# Reviewing changes to a nanobody against a Coccomyxa cupin domain

Target, a cupin type-2 domain-containing protein from Coccomyxa (possibly just one domain of it): MALTVEKWDSNAHGELNRPAMLRKLQNEGYDTTVYTFGPGTVFGDHSHSVDKKDAILGGRFLFRMGGEEVILEPGDQLEVPKGKTHYAACVGSEPVTFVDASRY

Starting binder, a 114-residue nanobody (VHH): QVQLVESGGGLVQAGGSLRLSCAASGSSSALNAMGWYRQAPGKQRELVAAILDADYTYYADSVKGRFTLSRDNAKNTVYLQMNSLKPEDTAVYYCNVITDPEYWGQGTQVTVSS

Structure prediction before any mutation:
């Protein structure tokens, strides 16, 4: 299964920033929560009972699902289907700020 | 606006147990993503355990299987049950609202003697 990373479209949504990302995701029907975690934080294999979207605002976020791996960077967005096991980690030397979006 | 009060720290022998409590007051929406950090002398503060979602509780690898985080929503309180304690668990433990890092408790000392 290939990971499909959605890129930030500045023509559609303007300059990338927190309010713009939150507005975009909320318009897509997500409830949003913003997290900041330090380098080396590891979210081991787990799943959720709801559809999720992770959207990066800062730092580098490694994401692994279905045998595929990607590093997400600011503006990158990735859908995580409910029930799908995935792994994530904050990599690099900077904290990761991301939006954890849930759609029911 | 949110105030966090930690309790339950202390001195314990290796292999022992402690239960930390964090009672929150103020805005109840701040309770959706609560967790525990710890800071040992000379080290950076690290995330130990956090309720990040209705479906997901995070545990650092170093505590997985030994620590259990739970919540009592009626009391606006989270608990950290720490079992099989090791000297390397010695630290000041801080309760924190993960989504708003401005709200920290004052910390509670946990000391594990060998």
């Amino acid at each position: 299964m290939a990971l499909t990373v959605e890129k930030w479209d500045s023509n559609a949504h303007g300059e990338l920033n927190r309010p713009a990302m939150l507005r975009k995701l909320q318009n897509e029907g997500y409830d949003t929560t913003v997290y900041t975690f330090g380098p080396g934080t590891v979210f081991g294999d787990h799943s959720h009972s709801v559809d999720k979207k992770d959207a990066i605002l800062g730092g580098r976020f490694l994401f692994r699902m279905g045998g595929e791996e990607v590093i997400l960077e600011p503006g990158d967005q990735l859908e995580v289907p409910k029930g799908k096991t995935h792994y994530a980690a904050c990599v690099g030397s900077e904290p990761v700020t991301f939006v954890d979006a849930s759609r029911y | 606006q949110v105030q966090l009060v930690e309790s339950g720290g202390g001195l314990v022998q290796a292999g022992g147990s402690l239960r930390l409590s964090c009672a929150a007051s103020g805005s109840s929406s701040a309770l959706n993503a609560m967790g525990w950090y710890r800071q040992a002398p000379g080290k950076q503060r690290e995330l130990v355990a956090a309720i990040l979602d209705a479906d997901y509780t995070y545990y650092a690898d170093s505590v997985k299987g030994r620590f259990t985080l739970s919540r009592d929503n009626a009391k606006n309180t989270v608990y950290l049950q720490m079992n099989s304690l090791k000297p390397e668990d010695t630290a000041v433990y801080y309760c924190n609202v993960i989504t708003d890092p401005e709200y920290w408790g004052q910390g509670t000392q946990v000391t594990v003697s060998s």

The site lay mostly on the target's strands, at T33, V34, Y35, F37, T41, V42, F43, K52, D100 and S102. It also took in G44, H46 and H48 in a loop and R18 in a helix. It thus offered aromatic rings, backbone hydrogen-bonding groups and charges of both signs.

Structures and outcomes alike were computed, and none was confirmed by experiment. Each trial was made on the best design so far, called the parent, and compared with it. The first parent was the starting nanobody, which could not be placed on the target with confidence. Residues are numbered sequentially along each chain, not by an antibody scheme, and every change is in the binder.

## 1. Y56I

Y56I, in CDR2, scored below the parent and was dropped. It exchanged an aromatic ring and its hydroxyl for a branched aliphatic side chain. Neither design had a reliable position on the target, so the loss could not be traced to any contact.

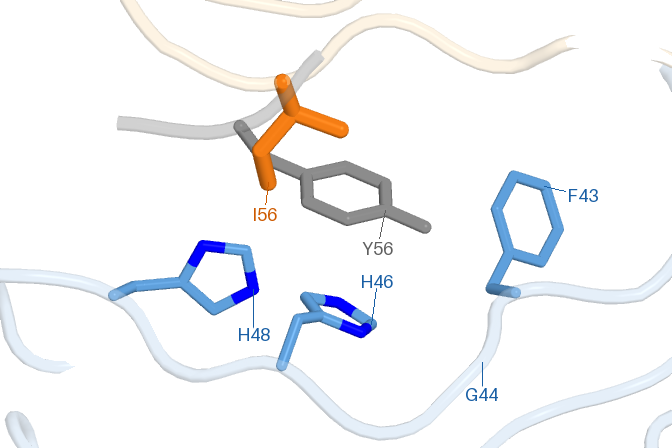
Close-up of Y56I with target F43, G44, H46 and H48, showing the old side chain in gray, the new one in orange and target residues in blue. Dashes in these pictures mark polar contacts in a single prediction; the discussion ignores those that don't recur across predictions.

## 2. D55N and T99M

With D55N in CDR2 and T99M in CDR3, the modelled interaction got weaker, and the parent stayed. The first change removed a negative charge while keeping the shape, and the second put a long, flexible side chain in place of a short one. The placement remained uncertain, and the effects of the two could not be separated.

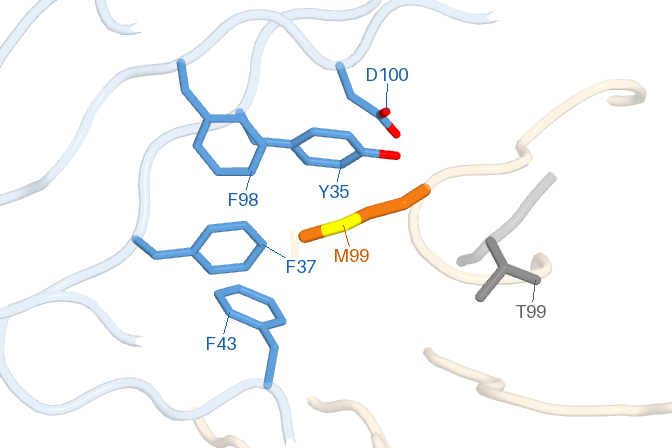
Close-up of T99M with target Y35, F37, F43, F98 and D100, the old binder laid onto the new pose.

## 3. Y56L and Y58W

The CDR2 pair Y56L and Y58W scored below the parent and was set aside. One tyrosine lost its ring, the other gave way to a larger ring system, and both hydroxyls disappeared. This greasier loop still had no dependable fit to the target, leaving no contacts to explain the result.

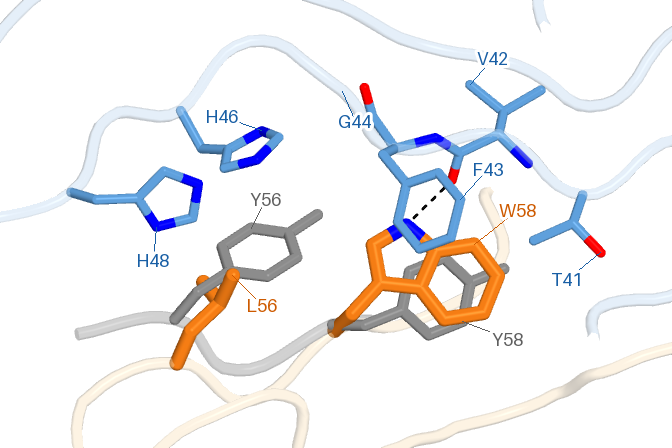
Close-up of Y56L and Y58W with target T41, V42, F43, G44, H46 and H48.

## 4. L52K

L52K weakened the modelled interaction and was not kept. It put a positive charge at a hydrophobic CDR2 position. Lysine is costly to bury without a partner, but with both structures uncertain, that was only a possible reason.

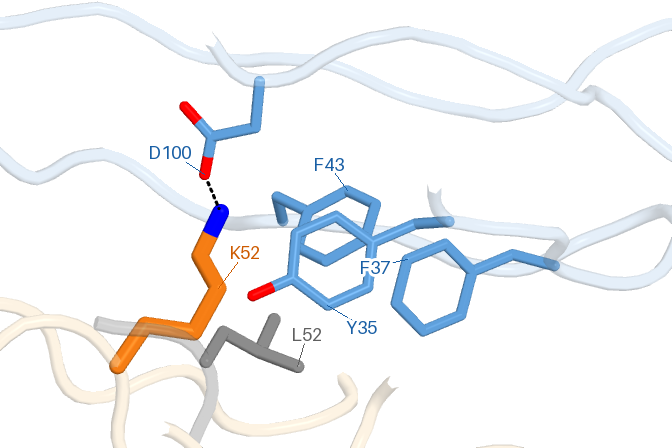
Close-up of L52K with target Y35, F37, F43 and D100.

## 5. A33N and I98V

Together, A33N in CDR1 and I98V in CDR3 scored above the parent, and both were carried forward. The nanobody now had a confident placement, with both new residues meeting target Y35. Binder N33 lay against that tyrosine and hydrogen-bonded to it, while binder V98 gave it a nonpolar contact.

A tyrosine can take both kinds of partner, having a broad ring and a polar tip. Asparagine supplied a hydrogen-bonding side chain that alanine lacked, and valine, one carbon smaller than isoleucine, may have fitted more easily. Neither change was tested alone, so the gain belonged to the pair.

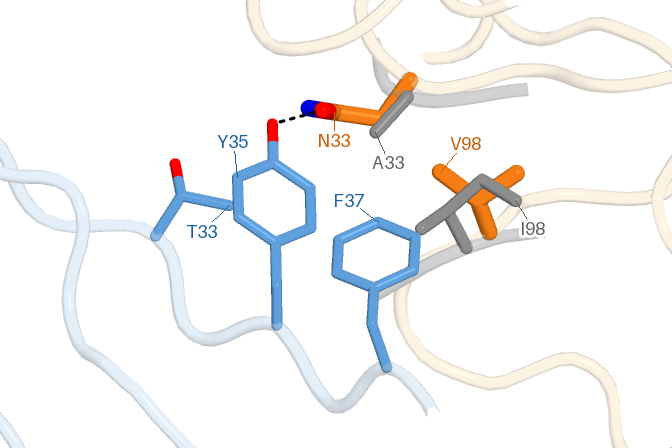
Close-up of I98V and A33N with target T33, Y35 and F37.

## 6. Y56N and T99Y

Combining Y56N with T99Y made the modelled interaction much weaker, and both were discarded. In the parent, binder Y56 rested against target F43 and H46 and hydrogen-bonded to the backbone of target G44. Binder T99 touched target Y35.

The variant could no longer be placed reliably. Asparagine probably lacked the reach and flat surface of the tyrosine at 56, while a ring at 99 may have crowded target Y35. Either could have accounted for the loss.

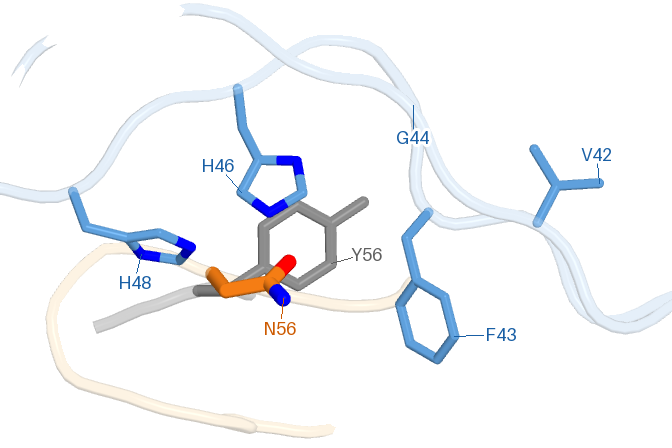
Close-up of Y56N with target V42, F43, G44, H46 and H48, the variant laid onto the earlier design's pose.

## 7. N33T and L52E

The variant carrying N33T and L52E scored far below the parent and went no further. Binder L52 had nestled against the rings of target Y35, F37 and F43, and binder N33 had supplied a hydrogen bond to target Y35. After the changes, the arrangement of the complex was uncertain.

A carboxylate is a poor match for a cluster of aromatic faces, which would also fit the earlier result with lysine at 52. Threonine can hydrogen-bond but is shorter than asparagine and may not have reached. The share of each change was unknown.

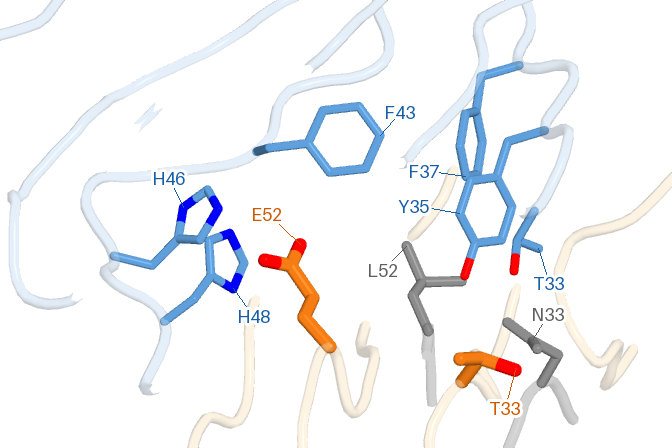
Close-up of L52E and N33T with target T33, Y35, F37, F43, H46 and H48.

## 8. D53H and Y56R

D53H and Y56R, both in CDR2, gave a weaker modelled interaction, so the parent was retained. Binder D53 had formed a salt bridge with target K52, a hydrogen bond to target S102 and a backbone hydrogen bond to target Y35. It also sat near the like charge of target D100.

Histidine would ease that repulsion but give up the salt bridge. Arginine at 56 would bring a flexible, charged side chain to where a ring had met target F43 and H46. No trustworthy placement emerged, so these costs were inferred and could not be told apart.

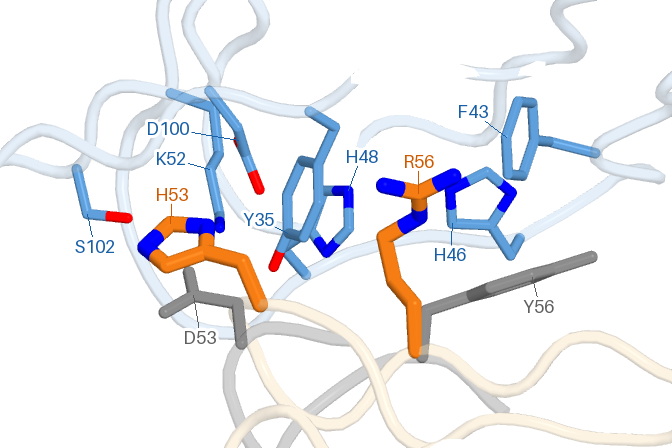
Close-up of Y56R and D53H with target Y35, F43, H46, H48, K52, D100 and S102, the variant laid onto the earlier design's pose.

## 9. T99S

T99S scored far above the parent and took its place. Serine touched target Y35 just as threonine had, and the new contacts appeared at its CDR3 neighbours. Binder V98 now reached target F37, while binder D100 settled against target V34 and made a backbone-to-backbone hydrogen bond with it.

The change removed only a methyl group. Losing that branch probably let CDR3 lie closer to the target strand, near enough for the main chains to pair. Here the useful effect of a side chain seemed to lie in what it allowed the adjacent residues to do.

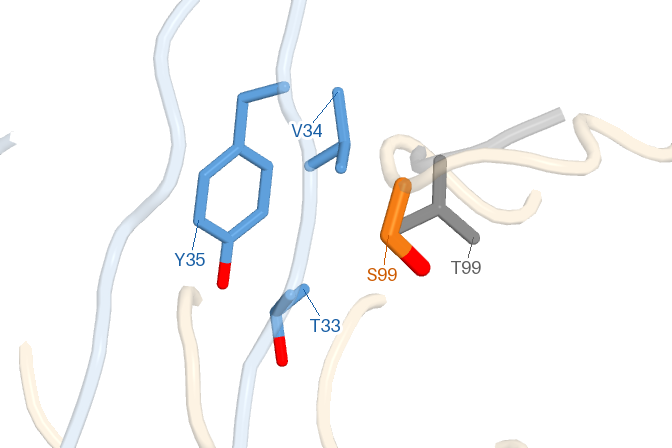
Close-up of T99S with target T33, V34 and Y35.

## 10. D100L

Under D100L, in CDR3, the modelled interaction became much weaker, and the change was rejected. Binder D100 had formed a salt bridge with target R18, besides its contact and backbone hydrogen bond with target V34. With leucine there, confidence in the placement was lost.

Leucine might seem a good neighbour for a valine, and it keeps the same backbone groups, but it cannot pair with arginine. This single change suggested that the charge pair helped hold CDR3 in place.

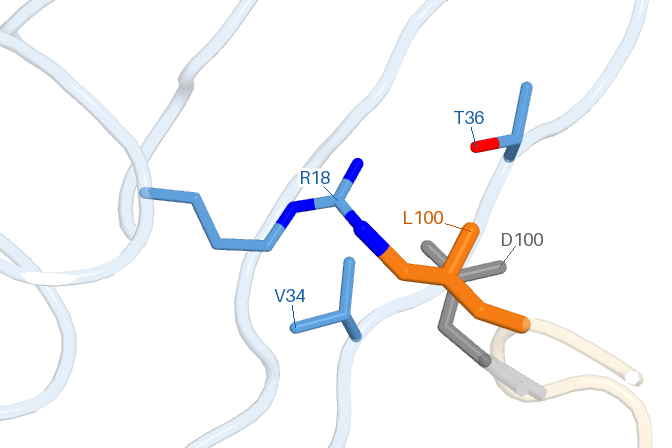
Close-up of D100L with target R18, V34 and T36.

## 11. Y56W

Y56W scored below the parent and was not adopted. Tryptophan still lay against target F43 and H46, but the hydrogen bond to the backbone of target G44 was gone. Elsewhere, binder L52 lost touch with target F37, and binder D55 lost its hydrogen bond to target H48.

An aromatic ring alone was therefore not enough. The larger indole has no hydroxyl and may have nudged the rest of CDR2 out of position.

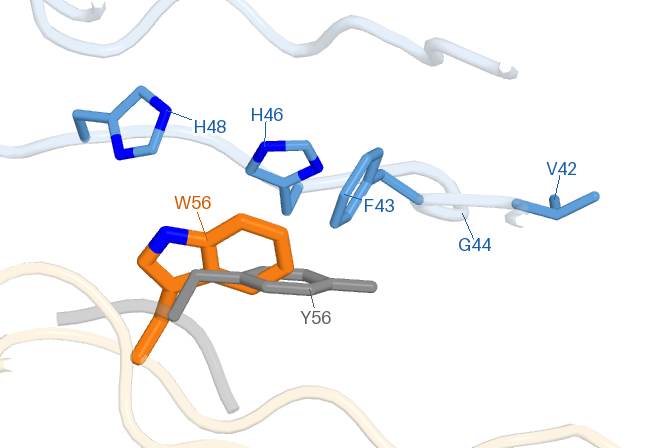
Close-up of Y56W with target V42, F43, G44, H46 and H48.

## 12. L52V and Y56A

The modelled interaction was far weaker with L52V and Y56A, and neither was kept. Of the three target rings that leucine had met, valine retained Y35 and lost F37 and F43. Alanine only grazed target H46, giving up target F43 and the hydrogen bond to target G44.

The binder also shifted on the target. Both changes withdrew contact from target F43, which suggested that these smaller side chains could not fill the space around it, though their separate costs were unresolved.

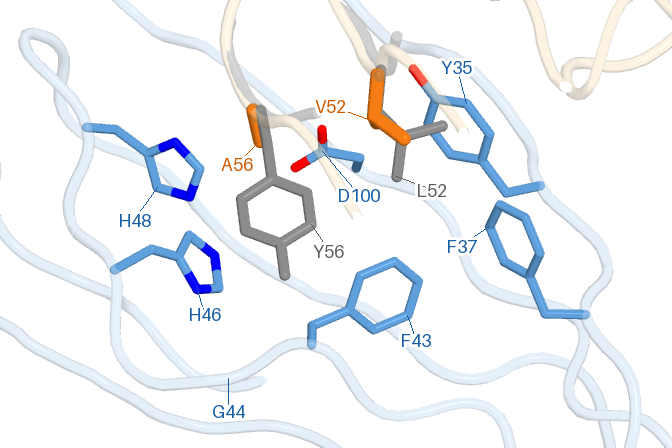
Close-up of L52V and Y56A with target Y35, F37, F43, G44, H46, H48 and D100.

## 13. S99F

S99F scored far below the parent, which remained in place. Serine had sat against target Y35, whereas the phenylalanine variant had no credible placement.

Although a ring could in principle stack with that tyrosine, there was probably too little room. Serine had outscored threonine, and the variants with methionine or tyrosine here had also fallen behind, albeit alongside other changes. All of this fitted a preference for a small residue at 99.

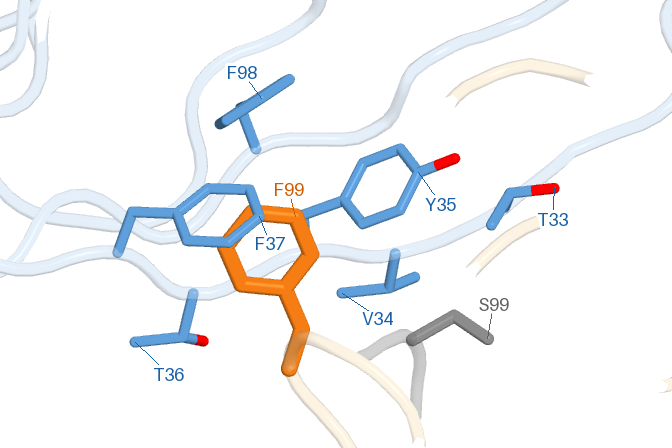
Close-up of S99F with target T33, V34, Y35, T36, F37 and F98, the variant laid onto the earlier design's pose.

## 14. L52Y and V98I

L52Y with V98I greatly weakened the modelled interaction, and the pair was dropped. Binder L52 and V98 had both leaned on target Y35 and F37, with L52 also reaching target F43. The variant's position was uncertain.

Both changes added bulk against the same rings, so crowding was a plausible cause. V98I restored the starting residue, but with L52Y present it did not show how much the valine alone was worth.

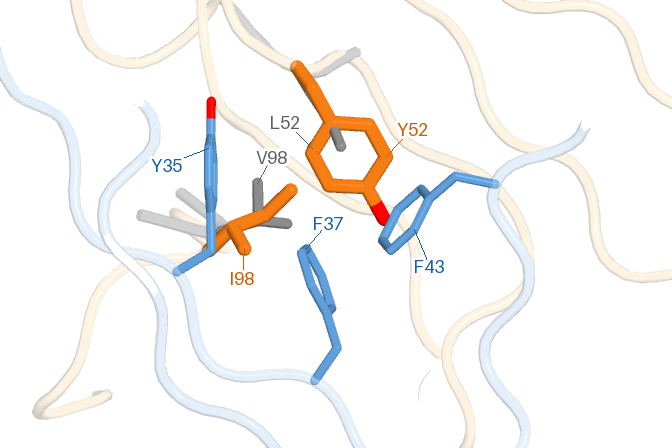
Close-up of L52Y and V98I with target Y35, F37 and F43, the variant laid onto the earlier design's pose.

## 15. Y56K and D100L

A design with Y56K and D100L scored far below the parent and was abandoned. Lysine replaced the ring that had met target F43, G44 and H46, and leucine removed the charge paired with target R18. The complex could not be modelled with confidence. Since D100L had already caused a large drop by itself, the result said little about lysine at 56.

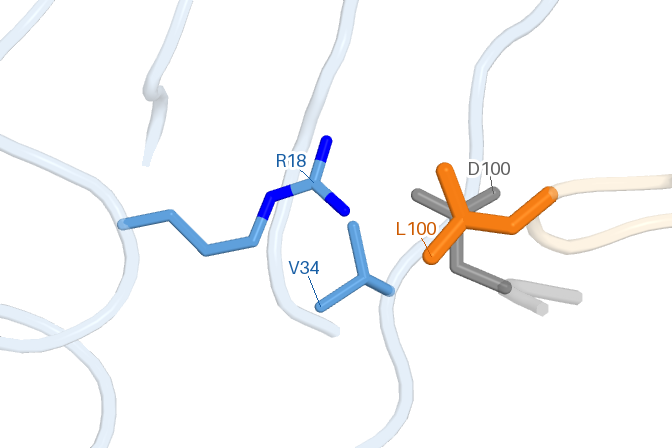
Close-up of D100L with target R18 and V34, the variant laid onto the earlier design's pose.

## 16. N33P and D100N

N33P and D100N left the modelled interaction much weaker, and the parent stood. Binder N33 had hydrogen-bonded to target Y35, and binder D100 had engaged target R18 and V34. The variant lacked a reliable placement.

Proline has no polar side chain and constrains the backbone. Asparagine at 100 keeps the shape of aspartate without its charge. The loss fitted a need for that charge, although the proline alone could have explained it.

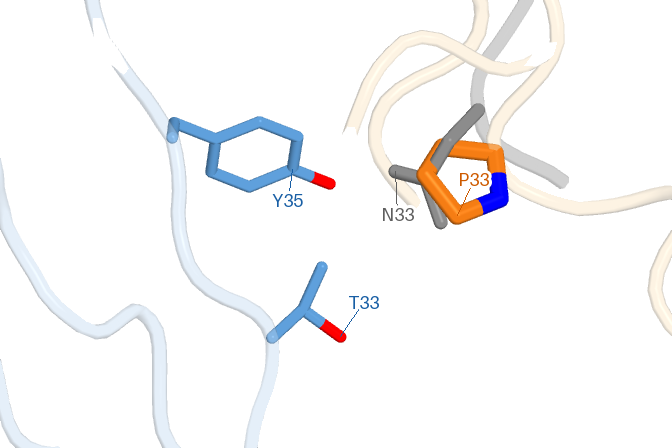
Close-up of N33P with target T33 and Y35.

## The best design and what the target wants

The best design came from trial 9 and carried A33N, I98V and T99S. It scored far above the start and had a confidently predicted interface.

Its sequence: QVQLVESGGGLVQAGGSLRLSCAASGSSSALNNMGWYRQAPGKQRELVAAILDADYTYYADSVKGRFTLSRDNAKNTVYLQMNSLKPEDTAVYYCNVVSDPEYWGQGTQVTVSS

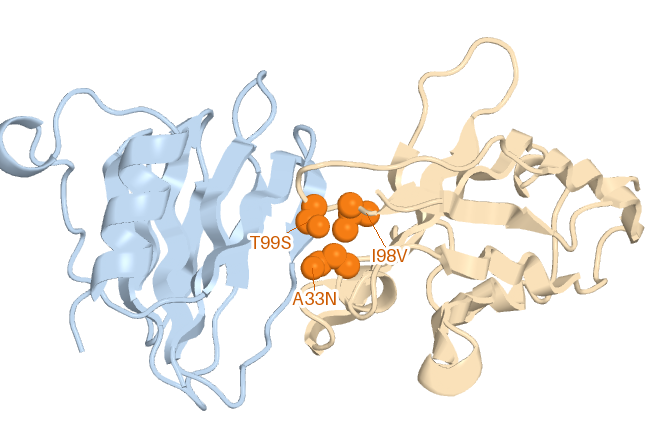
The whole final complex, with the target in pale blue, the binder in pale orange and the side chains that differ from the start as orange spheres.

The predictions favored a close fit around target Y35, F37 and F43. On the binder, that meant a hydrogen-bonding asparagine at 33, a compact valine at 98 and a medium-sized hydrophobic leucine at 52, although the first two were supported only as a pair. Tyrosine suited 56, offering a ring for target F43 and H46 and a hydrogen bond to the backbone of target G44. Binder Y58 met target T41 and framework L47 met target F37, but neither was tested alone.

The clearest single-change evidence came from CDR3, where the predictions favored a small serine at 99 and an aspartate at 100 facing target R18. In CDR2, binder D53 paired with target K52 and binder D55 hydrogen-bonded to target H48. Both appeared worth keeping, on less direct evidence.

The changes to avoid, as predicted, were bulk at 99, loss of the acid at 100 and replacement of the tyrosine at 56, even by tryptophan. Every variant with a charged, smaller or larger residue at 52 also scored below its parent, though only lysine was tried alone.